# A helical minibinder for a glutaredoxin domain-containing protein

The target is a glutaredoxin domain-containing protein from Streptosporangiaceae. Its site combines a largely hydrophobic helical stretch near the N-terminus with an arginine-rich helical surface and nearby loops.

Target sequence: MSAISSVLSTTAISFLAAYTLWLVLTNLPRRGYASSFKDADHGGVVLYWRPGCRFCMRLRLRLRFTRLSYHEINIWKDQEAARFVRSVADGNETVPTVTVAGRAMVNPSLQQLIDAVKVSAPQLLPAEDGRKKPSQP

The starting binder has 90 residues and two helices: SLLEELIRFLERMIRNLEEDLAFYEEEFRYYMELYRAARRRREERGDEEAEEEERETRRHIRMFRLMIAILRFMIRQLRRMIRQLRALMQ

Predicted starting complex, target first:
Amino acid sequence: MSAISSVLSTTAISFLAAYTLWLVLTNLPRRGYASSFKDADHGGVVLYWRPGCRFCMRLRLRLRFTRLSYHEINIWKDQEAARFVRSVADGNETVPTVTVAGRAMVNPSLQQLIDAVKVSAPQLLPAEDGRKKPSQP
Amino acid sequence: SLLEELIRFLERMIRNLEEDLAFYEEEFRYYMELYRAARRRREERGDEEAEEEERETRRHIRMFRLMIAILRFMIRQLRRMIRQLRALMQ
Repeated sequence: MSAISSVLSTTAISFLAAYTLWLVLTNLPRRGYASSFKDADHGGVVLYWRPGCRFCMRLRLRLRFTRLSYHEINIWKDQEAARFVRSVADGNETVPTVTVAGRAMVNPSLQQLIDAVKVSAPQLLPAEDGRKKPSQP
Repeated sequence: SLLEELIRFLERMIRNLEEDLAFYEEEFRYYMELYRAARRRREERGDEEAEEEERETRRHIRMFRLMIAILRFMIRQLRRMIRQLRALMQ
């Protein structure tokens, strides 16, 4: 076995170790309220996700750091949520799917989600530049 | 060839990781500002709520640093793999 083949193997192993660690970190529970479809606040932000969904885990991690209050629903554990996702994603269980004030977006970017919150539920955003006031019931 | 297809796949992975890295670097700067603000409030108020906010923000910053370091390491290793694969094609 050549020296190049040994170095390639070591490099690949180190990458796989780092990738595994990254996957573990992106699958850790975050600050979204774990909810059922019945209990979620559909007037705010609701994220529909499933385990093993790469795009779901990326969006969940990015949302962790936005200070945005939101509900998240694991569609594998909630049949009503799975039916809802199918109704807005052409019969598929396409995730991530997000609703903002009842309006559904399939596979949105973080920026698309934040833009929708600015329009439909601005009270959920932190007051970064002093233009927004604390929300009141 | 198989090696050429593998190199193209690794190049796609690098592009995806670089997009994630840029995003986390931007968010890291935002969370550093949150931490600085939380520290100022702790100094002004000194209450338990302000101390908890600072601890939480510091924990988030440590997590971001770890994730950025992991992404950078992964990109470096993929670039090394591409170089090694191209050397095999010589």

All structures and outcomes here reflect a computational picture of the interface, with nothing measured at the bench. Each candidate is compared with the parent sequence, the best design so far. Target residues are always identified as such, and all others belong to the binder.

## Around target W22 and L61

What follows from Y24→L in helix 1?

The replacement is predicted to stabilize the complex and enters the parent sequence. Y24 rests against target L61, whereas L24 meets target W22. The smaller, nonpolar side chain may fit more comfortably beside the indole ring.

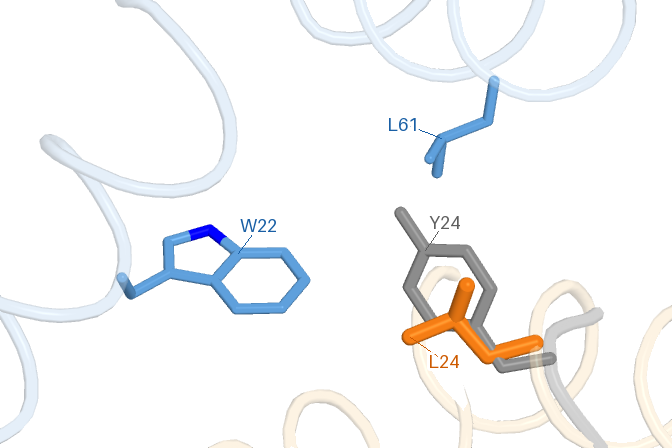
Y24→L near target W22 and L61, with the old binder overlaid on the new pose (old side chain gray, new orange, target blue). In every panel, a dashed line is a polar contact in that particular model; a bond that most other predictions lack is treated as absent in the text.

How does M67→Y in helix 2 fare?

It is expected to reduce affinity and is dropped. Tyrosine keeps methionine's contacts with target W22 and L61 and adds target L25 and F65. However, L66 leaves target L25, and D20 loses its salt bridge to target R54. Accommodating the ring may cost more than its added contacts repay.

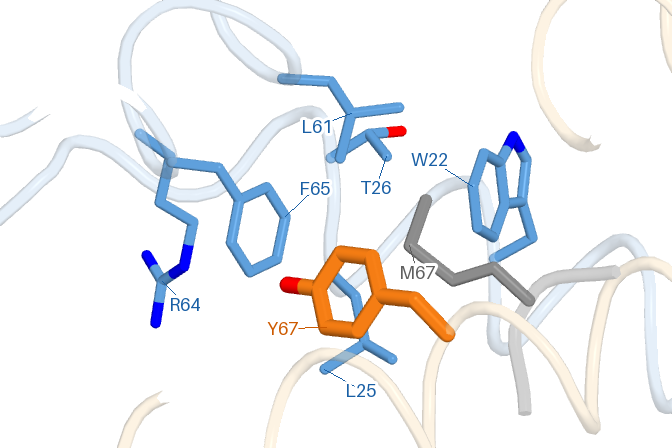
M67→Y among target W22, L25, L61 and F65.

What happens with D20→E + E27→L + L71→T, spanning both helices?

This candidate is predicted to destabilize the complex greatly, so the parent sequence stands. Positions 20 and 27 trade salt bridges to target R54, R58 and R62 for packing against target W22 and L61. T71 hydrogen-bonds to target W22, where leucine makes a nonpolar contact. The binder shifts and further salt bridges break, suggesting that lost charge pairing contributes.

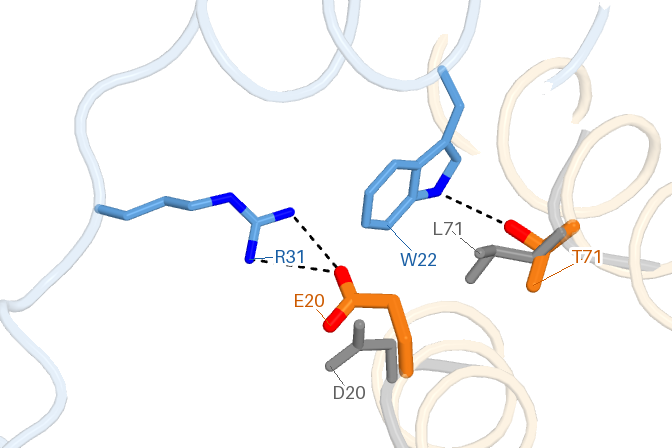
D20→E + L71→T near target W22 and R31, with the old binder overlaid on the new pose.

## The arginine-rich surface and its neighbors

Does F23→I + E49→D + M67→E + I70→V change the prediction?

Affinity is expected to fall, and the candidate is set aside. I23 touches more of the arginine-rich helix, and V70 keeps isoleucine's partners. The shorter D49 loses the salt bridge to target R131. E67 pairs with target R64 but abandons target W22 and L61, plausibly a poor exchange in hydrophobic surroundings.

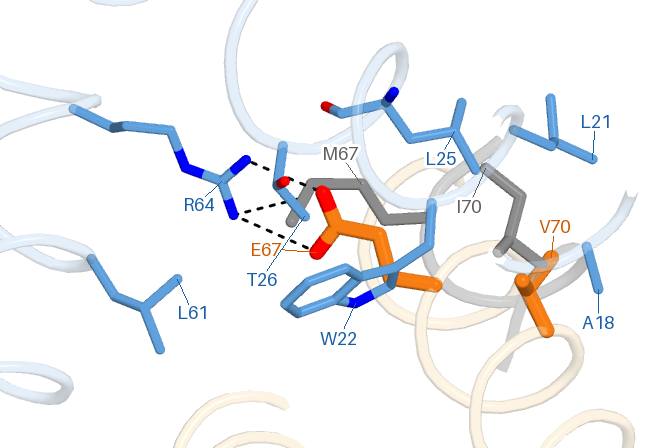
I70→V + M67→E beside target A18, L21, W22, L25 and R64.

What about F23→L + R45→K + E49→D + F64→Y?

Together they are predicted to destabilize the complex, and none is kept. As the binder shifts, position 23 moves from target R58 to target R54 and M57, while Y64 still meets target F65. K45 removes a like-charge encounter with target R131, but salt bridges to target R131, R54 and R67 are lost, perhaps outweighing that relief.

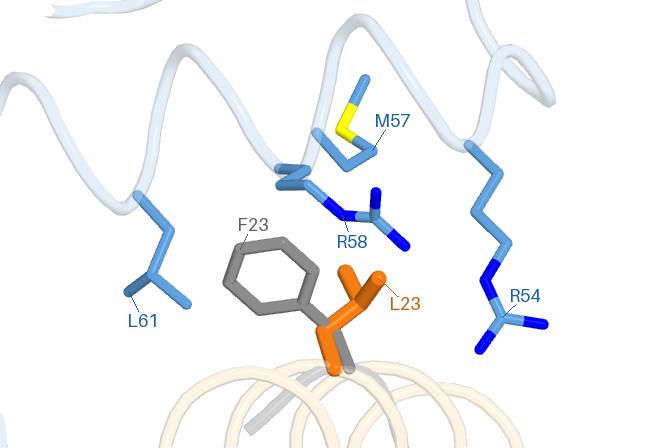
F23→L near target R54, M57 and R58, with the old binder overlaid on the new pose.

How does F23→E + L66→F + F73→Y compare?

Reduced affinity is expected, leaving the parent sequence unchanged. F23 lies against target R58, but E23 finds no lasting partner despite its complementary charge. F66 adds target L21, and Y73 stays against target S14 and A18. Lost packing at position 23 may matter, as may the broken hydrogen bond between Q77 and target S14.

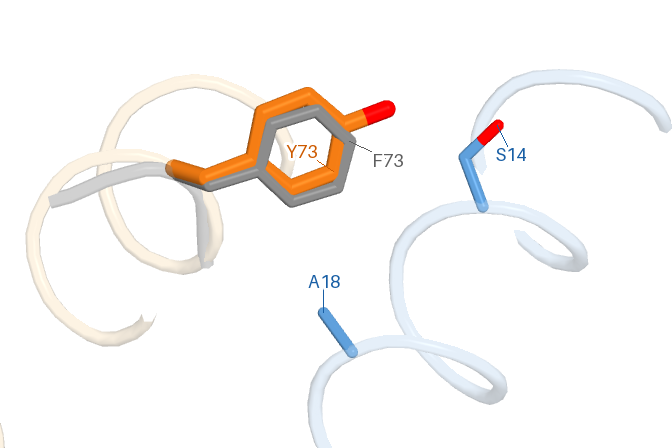
F73→Y beside target S14 and A18, with the old binder overlaid on the new pose.

## Along the hydrophobic stretch and beyond

What is the effect of N16→E + Y30→K + M67→Y + Q77→K?

The combination is expected to enhance affinity and becomes the parent sequence. E16 turns a backbone hydrogen bond with target R54 into a salt bridge, while position 30 remains without a regular partner. Y67 spreads across target W22, L25, L61, R64 and F65, and K77 lies along target T11, S14 and F15. Since Y67 alone is unfavorable, its companions or the shifted pose may help accommodate it.

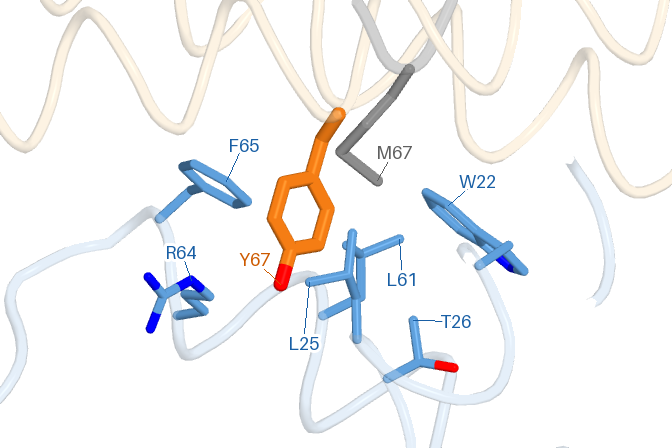
M67→Y among target W22, L25, L61, R64 and F65.

Where does L66→F + K77→F + R80→F + L88→A, all in helix 2, lead?

It is predicted to destabilize the complex severely and is discarded. The new rings find partners, including target L21, A12 and L8 respectively. Yet A88 no longer reaches target I4, M81 leaves target L8, and M13 leaves target F15. Added bulk and a trimmed end contact may disrupt the existing fit.

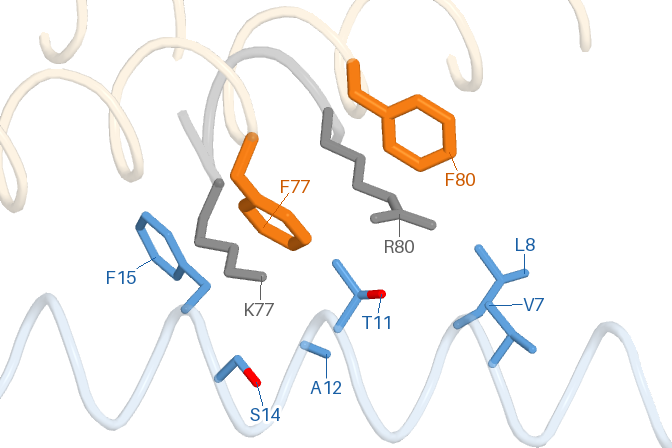
K77→F + R80→F near target L8, T11, A12 and F15.

Does F9→I in helix 1 matter?

Predicted affinity is essentially unchanged, and F9 stays. Neither side chain consistently touches the target, which probably explains the tolerance, although M13 loses contact with target Y19.

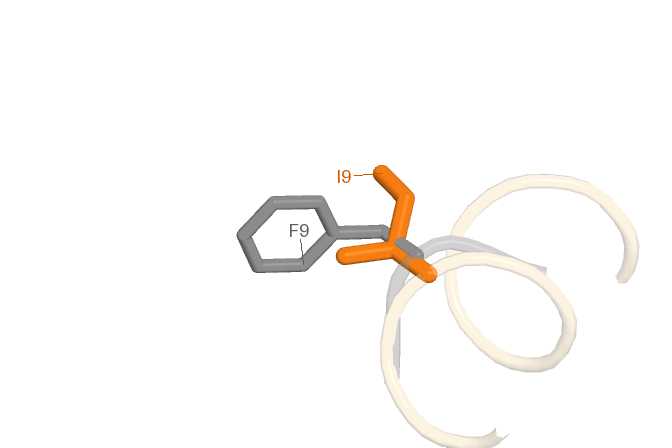
F9→I, with no target residue near enough to draw.

What comes of F23→M + Y67→N + K77→E + L88→V?

These replacements are expected to reduce affinity sharply and are not retained. M23 keeps target R62 but loses target L110, and E77 loses target S14. N67 only grazes the patch that tyrosine covers, and V88 scarcely reaches target I4. Thinner hydrophobic packing at several places is a likely cause.

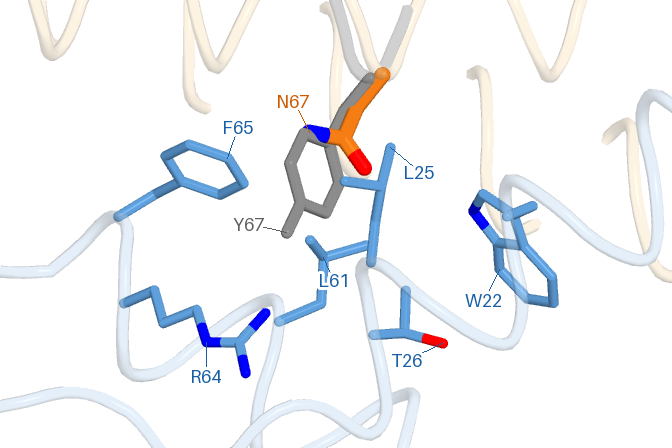
Y67→N facing target W22, L25, L61 and F65.

## Target F65 and the wider interface

How does E27→M in helix 1 turn out?

The complex is predicted to be about as stable as before, so the parent sequence remains. M27 reaches target F65, where E27 has no lasting contact, and Y31 gains a hydrogen bond to the backbone of target F65. Losses elsewhere, including F23 against target L110, may offset this.

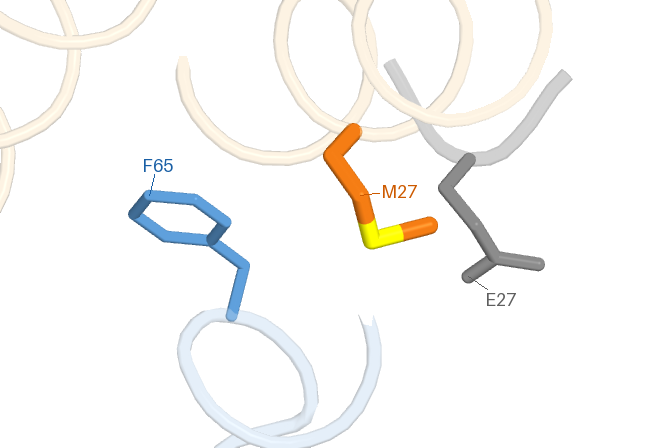
E27→M beside target F65.

What does D20→Y + L78→I + M81→V do?

A large drop in affinity is expected, and the candidate is rejected. No reliable arrangement emerges, so its contacts cannot explain the result. In the parent sequence, D20 pairs with target R58 and R62, L78 meets target F15, and M81 covers target L8, T11 and A12. Losing charge or reach could undermine these contacts.

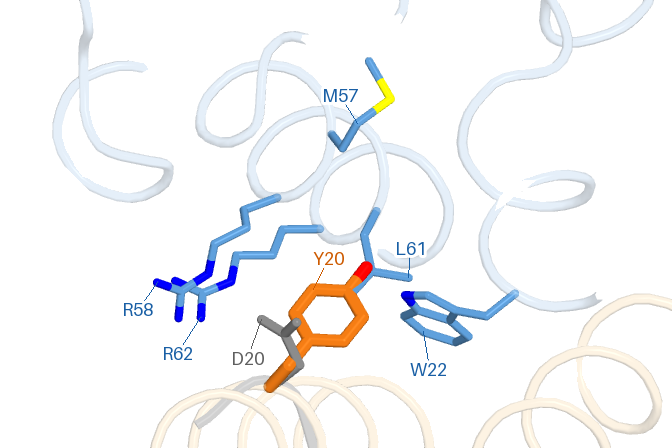
D20→Y overlaid on the earlier pose, near target R58, L61 and R62.

And L24→Y + R80→K + M81→K?

This set is predicted to destabilize the complex strongly and is left behind. Its placement is too uncertain to assign contacts. In the parent sequence, L24 touches target F65 and R80 touches target T11. Tyrosine might crowd position 24, while K81 would bring charge to methionine's largely nonpolar patch.

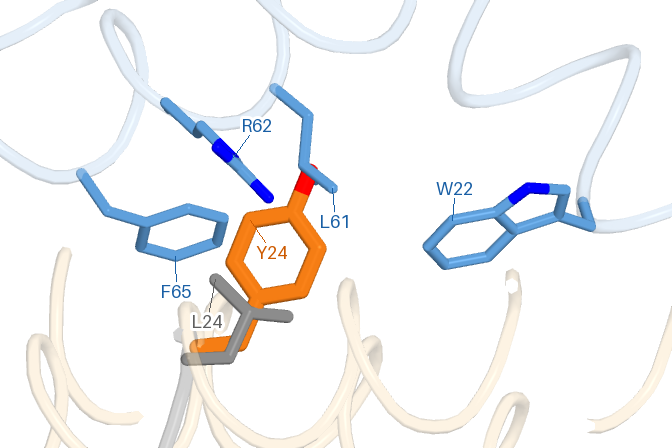
L24→Y overlaid on the earlier pose, near target W22, L61 and F65.

What is the outlook for D20→I + H60→S + Q84→I?

Affinity is expected to be much reduced, and the parent sequence holds. With no dependable pose, any explanation is tentative. I20 cannot form aspartate's salt bridges, I84 cannot reproduce glutamine's hydrogen bond to target T11, and S60 may fall short of histidine's partners, target F65 and R67.

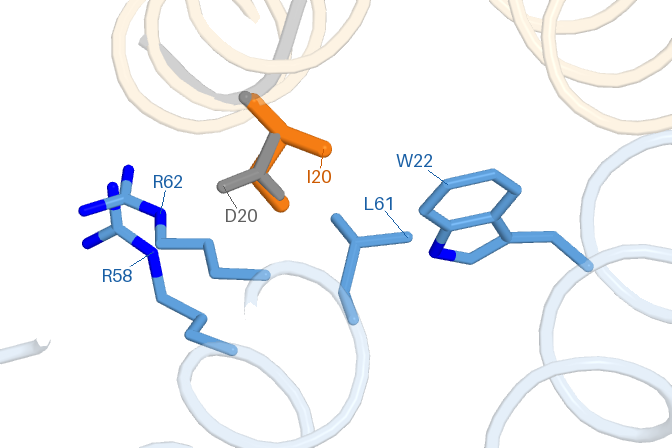
D20→I overlaid on the earlier pose, near target R58, L61 and R62.

How does the complex respond to E27→M + F64→A + L66→F?

The trio is predicted to stabilize it and joins the parent sequence. A64 still touches target F65, which now also meets M27, F23 and Y31. F66 rests against target L25, which L66 only brushes. Removing the ring at 64 may let helix 1 close around target F65. E27→M alone is neutral and L66→F also appears in unfavorable candidates, so no single replacement can take the credit.

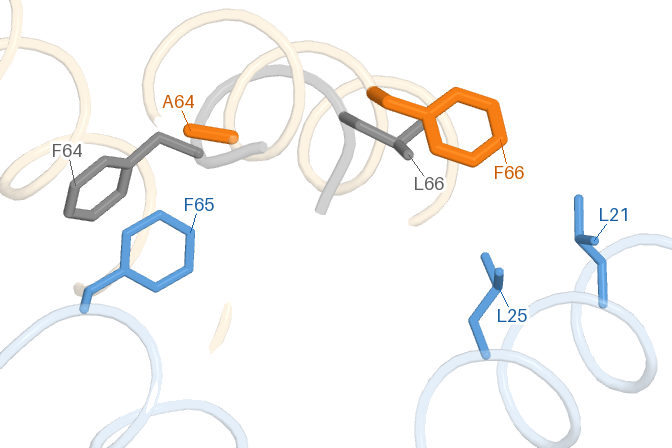
F64→A + L66→F near target L21, L25 and F65.

What results from K77→Q in helix 2?

Little change in affinity is expected, and K77 stays. Both side chains lie against target T11 and F15. Hydrogen bonds form from Q77 to target S14 and from Q84 to target T11, while E49 loses its salt bridge to target R131, so gains and losses may balance.

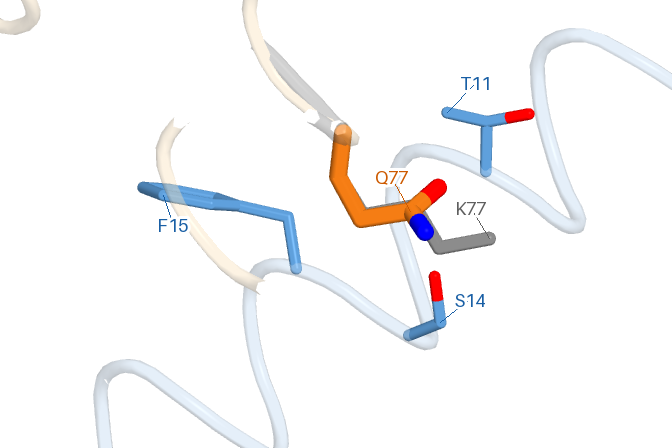
K77→Q beside target T11, S14 and F15.

## The whole interface

The best design carries N16→E + Y24→L + E27→M + Y30→K + F64→A + L66→F + M67→Y + Q77→K and is predicted to form a far more stable complex than the starting binder.

Its sequence: SLLEELIRFLERMIRELEEDLAFLEEMFRKYMELYRAARRRREERGDEEAEEEERETRRHIRMARFYIAILRFMIRKLRRMIRQLRALMQ

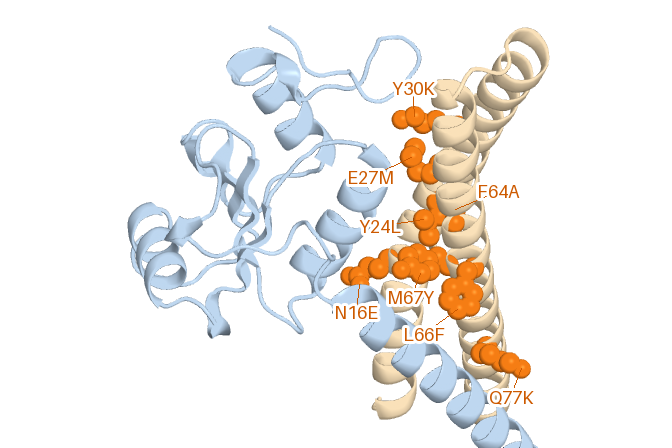
The final complex, with the target pale blue, the binder pale orange and side chains that differ from the start as orange spheres.

The predictions favor a continuous hydrophobic face on helix 2, with F66, Y67, I70, L71, M74, L78, M81 and L88 running from target L25 to target I4. Y67 depends on its context, and position 77 accepts lysine or glutamine. On helix 1, they favor acids at 16, 19 and 20 opposite target R54, R58 and R62. Nonpolar or aromatic side chains at 23, 24, 27 and 31 surround target F65, alongside a small residue at 64.

They disfavor candidates that replace D20 or F23, put glutamate or asparagine at 67, shorten or charge M81, trim L88, or add rings at 77 and 80. These warnings come from combined replacements, so each position's share remains uncertain.